Scientist: The starting design is a nanobody aimed at a bacterial threonine transporter. How does it sit?

Target: MTDTITQSSPFNSALETGLRSVAILAEACPDEFDLRRLLYFDYLVVHSSDADGPDSLHPNTPLRNGELLVRRGIIERGLLLFIGRSLVERHARADGIFYAASDGAGPFLECLQSAYSQTLRERAAWALDTFGSLDDDELKSYFDARFERWTREFQAVQQPPELQL

Starting binder: QVQLVESGGGLVQAGGSLRLSCAASGRNFEILMNGWFRQAPGKERDIVAAISWIRGRAYYADSVKGRFTISRDNAKNTVYLQMNSLKPEDTAVYYCNAFIRDLESREIEYSWGQGTQVTVSS

Computed backbone of the complex, before any changes:
């Protein structure tokens, strides 16, 4: 058994996703996000070009209905990793569980000097600039409209066009 | 209902400059983000630049960094693209878009302009 195989497992996926959550929450400071809001922003950060933004971190992955729901568990595991490192705080509020960047999150992110980490921080900034003032209902409407459009376009390609007189 | 109108396109020599404008008009709206895109013949529409309305942060495609500058005038609901050191490769139809919140209905919509032609000759 090699360290590479272990490191490429679900733990590595949760670590990468948790790092993105730290970047999102640091940019959102002092606002707190619940898990659903983090799910939307994680998608926007990775697939920014699909939302008419800068070049995506991970191109060629079209938005699909149900994909966001599958990623919820990975984000939650990523948050647990960074809560354990005191970079994310978990807060129980009257209307649910919320997450916030700790005071250490900004300095931690600034210590990451790779081109990828700098691009990640730029994408988090863009996502919060564009979508950060939307409430959860507005975000849901935005994503539902894009999923519905893709679904209709996919179905139209697979069916003959209706003839009109 | 919000409408976007681009202006400022035209024919210019290589090395020259142009300034594009995109004015938004309508009632009870808030612009969240503006973008400039371009489409050359036979190519896909590509992002050129974007600017957030709240924070004023600008984003650029690598191909235009250092040559193009996006800016805004909040009082006029207008975004600008200053294009310097133009090259023949910059020849395209330039489109403005805006990500808009309707303040009355709370609906979120994208709006696109009709486009303005930019032609850069050798």
């Amino acid at each position: 058994m090699t360290d590479t195989i272990t490191q490429s497992s679900p733990f590595n996926s949760a670590l990468e996703t948790g790092l993105r959550s730290v970047a999102i929450l640091a940019e959102a400071c002092p606002d707190e996000f619940d898990l659903r809001r983090l799910l939307y922003f994680d998608y926007l950060v990775v697939h920014s070009s699909d939302a008419d933004g800068p070049d995506s971190l991970h191109p060629n992955t079209p938005l699909r209905n149900g994909e966001l729901l599958v990623r919820r568990g990975i984000i939650e595991r990523g948050l647990l990793l960074f809560i354990g490192r005191s970079l994310v705080e978990r807060h129980a509020r009257a209307d649910g569980i919320f997450y916030a960047a700790s005071d250490g999150a900004g300095p931690f992110l600034e210590c990451l000097q790779s081109a990828y980490s700098q691009t990640l921080r730029e994408r988090a900034a863009w996502a919060l600039d564009t979508f950060g003032s939307l409430d959860d209902d507005e975000l849901k409407s935005y994503f539902d409209a894009r999923f519905e459009r893709w679904t209709r376009e996919f179905q139209a390609v697979q069916q003959p066009p209706e003839l009109q007189l | 209902q919000v409408q976007l109108v681009e202006s400022g396109g035209g024919l210019v020599q290589a090395g020259g400059s142009l300034r594009l404008s995109c004015a938004a008009s309508g009632r009870n709206f808030e612009i969240l983000m503006n973008g400039w895109f371009r489409q050359a013949p036979g190519k896909e529409r590509d992002i050129v630049a974007a600017i957030s309305w709240i924070r004023g942060r600008a984003y650029y495609a690598d191909s235009v960094k250092g040559r193009f500058t996006i800016s805004r005038d909040n009082a006029k609901n207008t975004v600008y693209l200053q294009m310097n050191s133009l090259k023949p490769e910059d020849t395209a139809v330039y489109y403005c878009n805006a990500f808009i919140r309707d303040l009355e209905s709370r609906e979120i919509e994208y709006s696109w302009g009709q486009g303005t032609q930019v032609t850069v000759s050798s």

Colleague: All structures and binding changes here come from computer prediction, without measurement. Numbering runs sequentially along each chain. The binder's CDR2 meets the target's E27 and the helix around W126 and D129, which CDR1 also touches. CDR3 reaches from T130 across the S133–D135 loop to Y142. The binder's Y110 and framework residues F37 and I47 cover the target's A51–P54 stretch.

Scientist: What is the net effect of the CDR2 mutation Y59->F?

Colleague: A predicted gain in binding, so this candidate becomes the parent. Tyrosine hydrogen-bonded to the target's D129 and W126 backbone. Phenylalanine gives that up, keeps packing on E122 and W126, and adds A125. This helix face may suit a plain hydrophobic ring, which has no hydroxyl to strip of water.

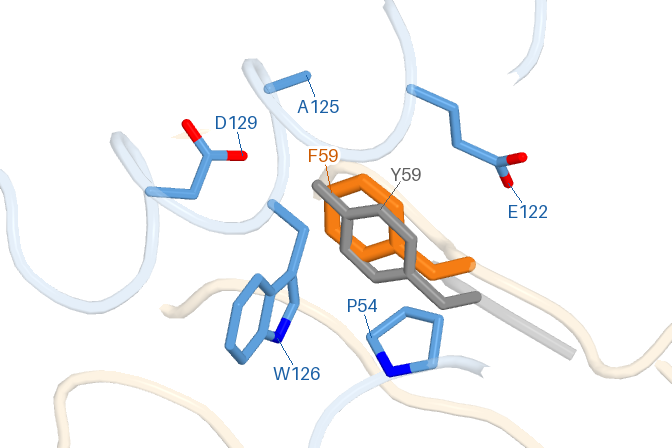
Y59->F beside the target's E122, A125, W126 and D129, with the old side chain gray, the new one orange and target residues blue. These views use one predicted model apiece and draw its polar contacts as dashes; the text follows the consensus of the predictions, so the two can differ.

Scientist: Consider F99->Q in CDR3. Does it raise, lower or preserve binding?

Colleague: It lowers predicted binding sharply, leaving no reliable placement. Phenylalanine lay against the target's T130, F131 and Y142. A flexible, polar amide probably suits that largely aromatic patch poorly.

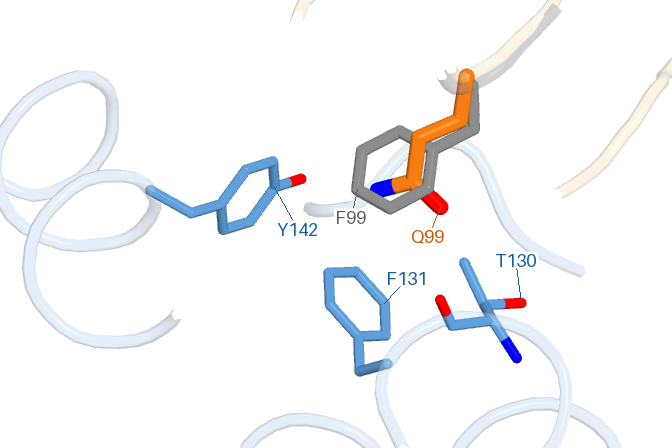
F99->Q overlaid on the parent's pose, with the target's T130, F131 and Y142.

Scientist: Would you label R57->S a gain, a loss or neutral?

Colleague: A large predicted loss, with no trustworthy docking. This CDR2 arginine formed salt bridges with the target's E27 and D129 and rested on A125. Serine has neither the charge nor the reach to replace it.

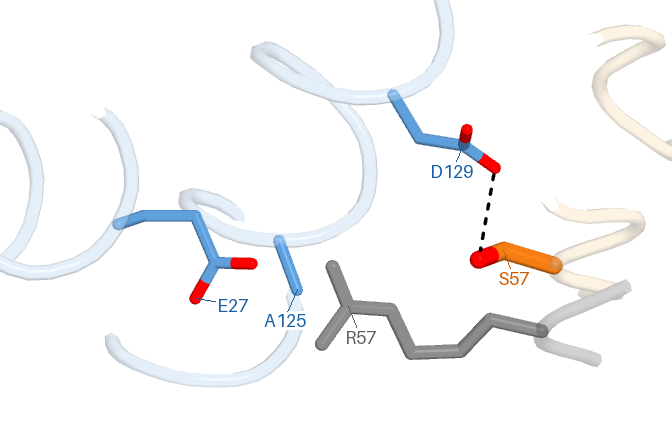
R57->S with the target's E27, A125 and D129.

Scientist: Does the L32->H candidate bind more tightly than the parent?

Colleague: No, its computed binding is weaker. Both side chains at this CDR1 position only graze the target's D129, T130, S133 and L134, and the binder's I108 even gains contact with E138. The contacts don't explain the decline.

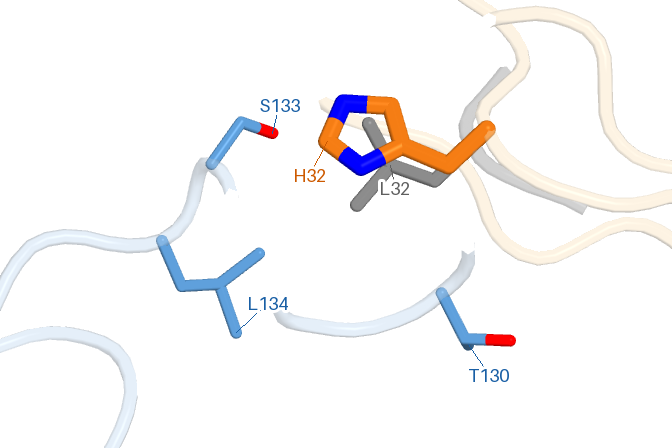
L32->H near the target's T130, S133 and L134.

Scientist: In the model, does R106->E tighten or loosen the complex?

Colleague: It loosens it greatly, and the binder finds no settled position. This CDR3 arginine paired with the target's E138, with D135 nearby. Reversing the charge likely turns attraction into repulsion.

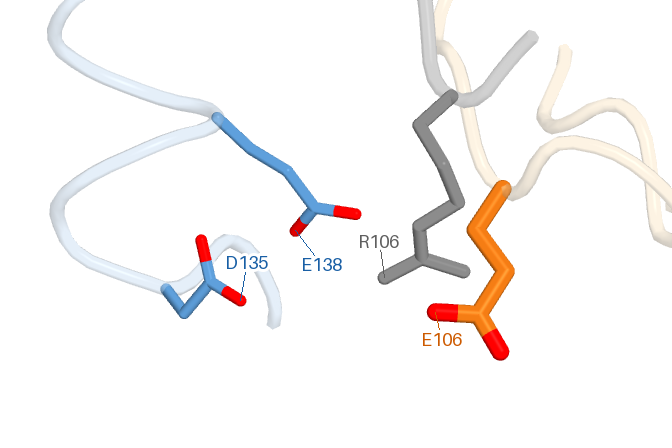
R106->E superimposed on the parent's pose, with the target's D135 and E138.

Scientist: What is the net effect of L32->W + M33->K + Y110->F?

Colleague: A heavy loss in predicted binding, without a credible pose. Tryptophan adds bulk at CDR1's edge, lysine puts charge where methionine packed on the target's D129 and T130, and phenylalanine removes the hydroxyl that bonded to A51's backbone. Any of these could be responsible.

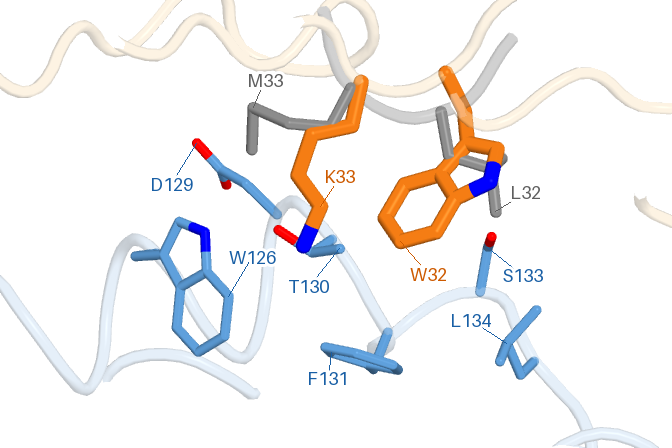
L32->W + M33->K on the parent's pose, with the target's W126, D129, T130 and L134.

Scientist: Does L32->R + R101->G + I108->P raise, lower or preserve binding?

Colleague: It lowers it steeply in the prediction, and the placement becomes uncertain. In CDR3, R101 bonded to the target's S133 backbone and paired with E138, while I108 covered L134 and Y142. Glycine removes those polar links, proline may distort the loop, and arginine adds charge to CDR1. Their effects can't be separated.

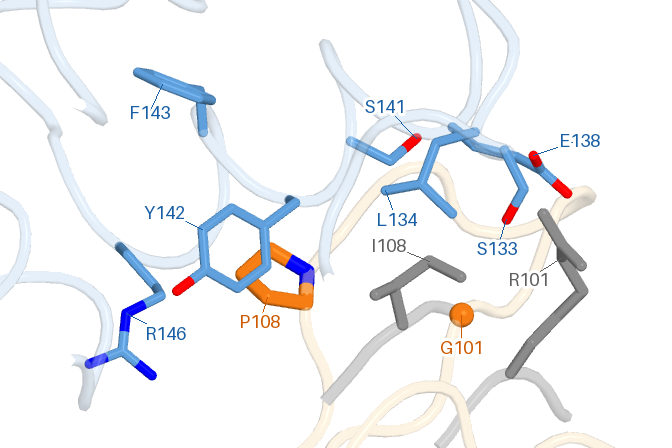
R101->G + I108->P overlaid on the parent's pose, with the target's S133, L134, E138 and Y142.

Scientist: Is F99->L a gain, a loss or neutral?

Colleague: A predicted gain, and the new parent. Leucine keeps the target's F131 but lets go of T130 and Y142. Meanwhile, the binder's Y110 gains packing on Y142 and R146 and a hydrogen bond to Y142. A smaller, still hydrophobic residue may leave Y110 room to settle against that helix.

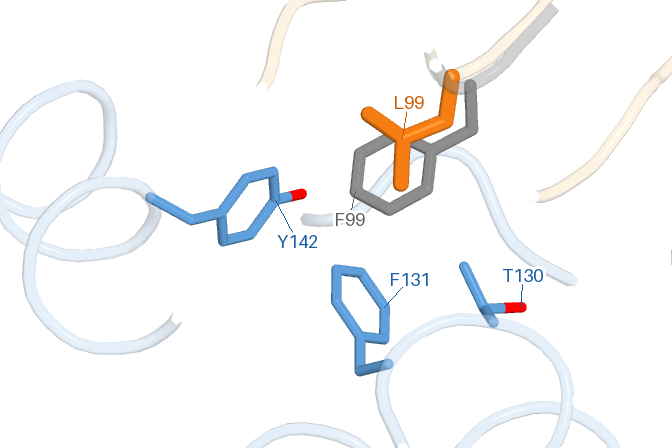
F99->L with the target's T130, F131 and Y142.

Scientist: With leucine in place, does the reversal F59->Y bind more tightly?

Colleague: No, modelled binding is weaker. Tyrosine regains its bond to the target's W126 backbone and touches P54, but leaves A125. Elsewhere, the binder's N97 and L99 gain contacts, while M33 loses the target's D129 and I47 loses P54. Both comparisons favor phenylalanine, suggesting that fit matters more here than hydrogen bonding.

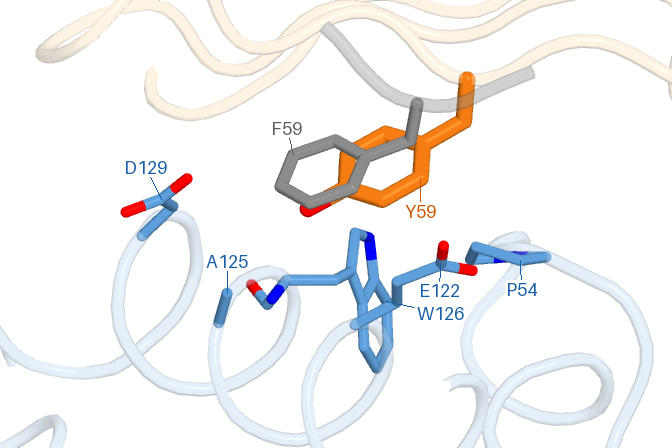
F59->Y with the target's P54, A125 and W126.

Scientist: Does L32->Y + R101->H + I108->T tighten or loosen the modelled complex?

Colleague: It loosens it severely, with no dependable pose. Histidine is shorter than arginine and mostly neutral, so it probably loses the salt bridge to the target's E138. Threonine offers L134 and Y142 less hydrophobic surface, and tyrosine enlarges a marginal CDR1 contact. No single mutation can be blamed.

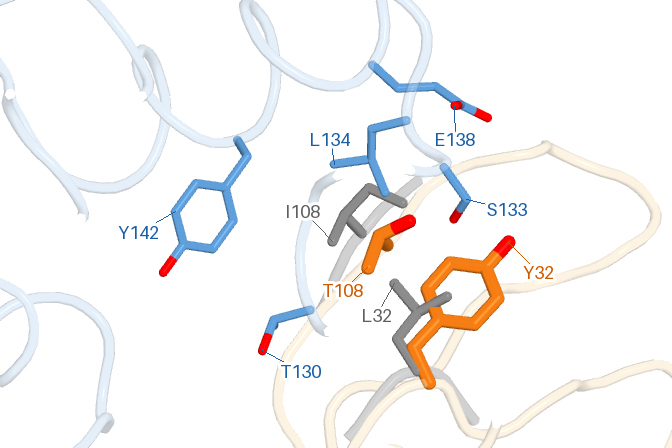
L32->Y + I108->T superimposed on the parent's pose, with the target's T130, L134, E138 and Y142.

Scientist: What is the net effect of L99->T + I108->V + Y110->H, all in CDR3?

Colleague: A net gain in predicted binding, and all three carry forward. Threonine trades the target's F131 for T130. Valine keeps L134 and Y142 but releases E138. Histidine gives up the bond to A51's backbone, keeps the one to Y142, and adds hydrogen bonds to D52 and R146. The binder's N97 also bonds to D52, R106 pairs with D135, and M33 reaches W126. A compact ring that both donates and accepts hydrogen bonds plausibly suits this polar spot, but the credit belongs to the combination.

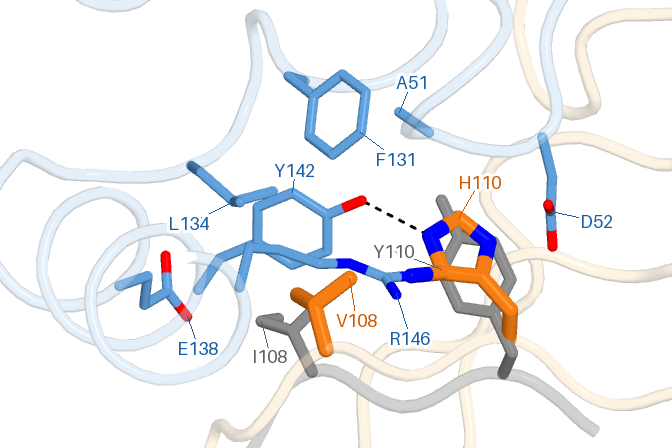
I108->V + Y110->H with the target's D52, L134, Y142 and R146.

Scientist: Consider M33->I + F59->Y + H110->F. Does it raise, lower or preserve binding?

Colleague: It lowers computed binding drastically, and no convincing arrangement emerges. Phenylalanine cannot make histidine's hydrogen bonds to the target's D52, Y142 and R146. Branched isoleucine may fit poorly where methionine lay along W126, D129 and T130, and tyrosine at 59 was already disfavored. Each could contribute.

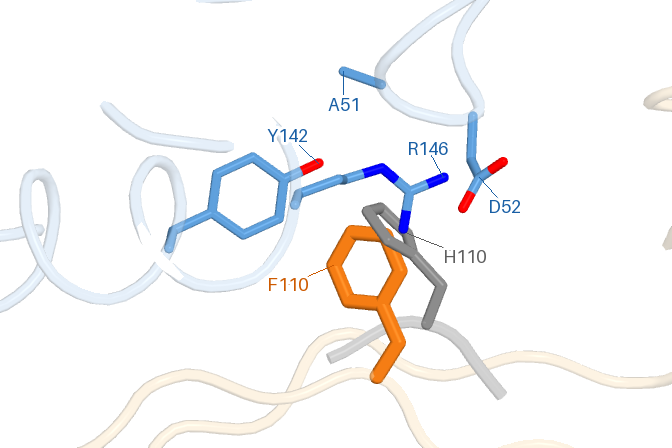
H110->F with the target's A51, D52, Y142 and R146.

Scientist: How would you label M33->I + V108->I + H110->F?

Colleague: A large predicted loss, with the binder shifting position. F110 packs on the target's Y142, A145 and R146, but histidine's hydrogen bonds are gone. I33 keeps T130 and trades W126 and D129 for D52, while I108 adds E138 and S141. The framework's F37 and I47 lose the D52–P54 loop. The new contacts apparently don't compensate, though the cause isn't isolated.

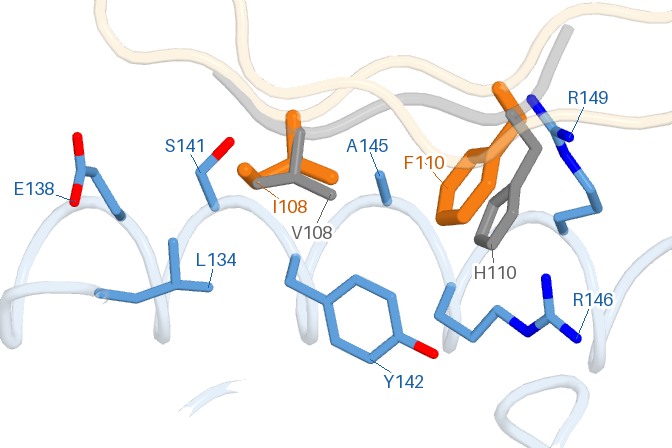
V108->I + H110->F with the parent laid onto the new pose, showing the target's E138, S141, Y142, A145 and R146.

Scientist: Does S52->L, in the binder's CDR2, bind more tightly?

Colleague: No, binding is predicted to be far weaker, with the pose unresolved. Serine sat against the target's D129 and hydrogen-bonded to it. Leucine cannot make that bond and probably crowds the carboxylate.

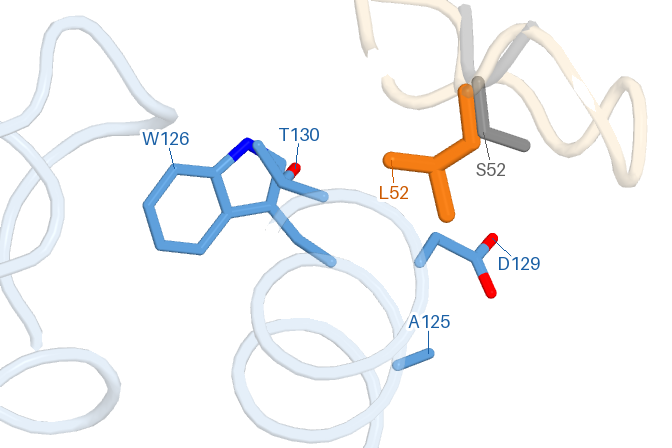
S52->L overlaid on the parent's pose, with the target's W126, D129 and T130.

Scientist: In the model, does E30->S + F59->Y + H110->D tighten or loosen the complex?

Colleague: It loosens it substantially, leaving the docking in doubt. E30, in CDR1, had no lasting target contact, and tyrosine restores the disfavored hydroxyl. Aspartate might pair with the target's R146, but it removes a packing ring and brings negative charge near D52. That is a plausible cause, though unproven.

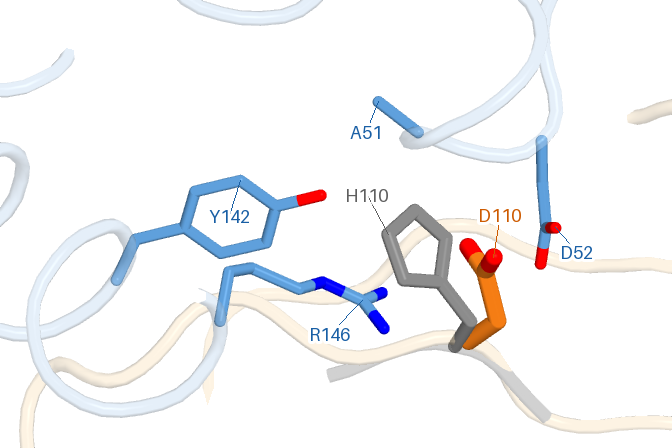
H110->D on the parent's pose, with the target's D52, Y142 and R146.

Scientist: What is the net effect of M33->R?

Colleague: A large loss in predicted binding, with no well-defined pose. Methionine packed on the target's W126, D129 and T130. Despite the nearby acid, this spot seems to need a neutral packing group, and arginine's bulky charged end may be hard to bury.

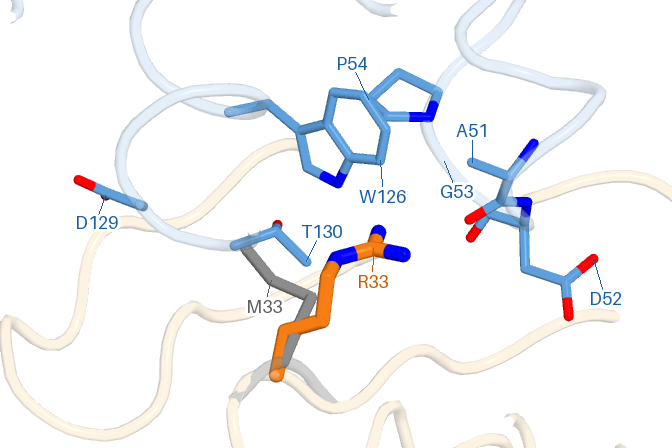
M33->R superimposed on the parent's pose, with the target's D52, W126, D129 and T130.

Scientist: Which design is best overall?

Colleague: The one carrying Y59->F + F99->T + I108->V + Y110->H. Its interface is modelled with confidence, and its predicted binding is far better than the start's.

Best binder: QVQLVESGGGLVQAGGSLRLSCAASGRNFEILMNGWFRQAPGKERDIVAAISWIRGRAFYADSVKGRFTISRDNAKNTVYLQMNSLKPEDTAVYYCNATIRDLESREVEHSWGQGTQVTVSS

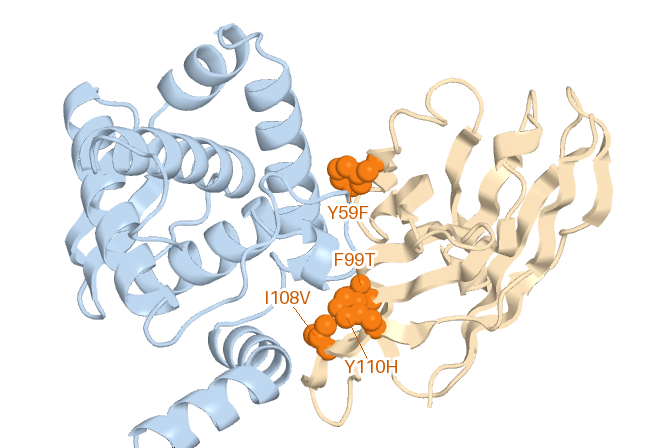
The whole final complex, with the target pale blue, the binder pale orange and side chains that differ from the start as orange spheres.

Scientist: So what does this target want from a binder?

Colleague: The predictions favor arginines facing its acids: binder R55 and R57 at E27, R57 also at D129, and R101 and R106 around D135 and E138. They favor small, hydrogen-bonding S52 against the target's D129, with M33 and F59 packing on the W126 helix and F37 and I47 covering the D52–P54 loop.

In CDR3, leucine at 99 is preferred to phenylalanine. The best combination has compact T99, V108 on the target's L134 and Y142, and H110 linking D52, Y142 and R146.

The predictions argue against removing the charge at binder position 57 or reversing it at 106, and against histidine at 32, arginine at 33, leucine at 52, tyrosine at 59 and glutamine at 99. Replacing R101 or H110 also looks risky, though that evidence comes only from combined mutations.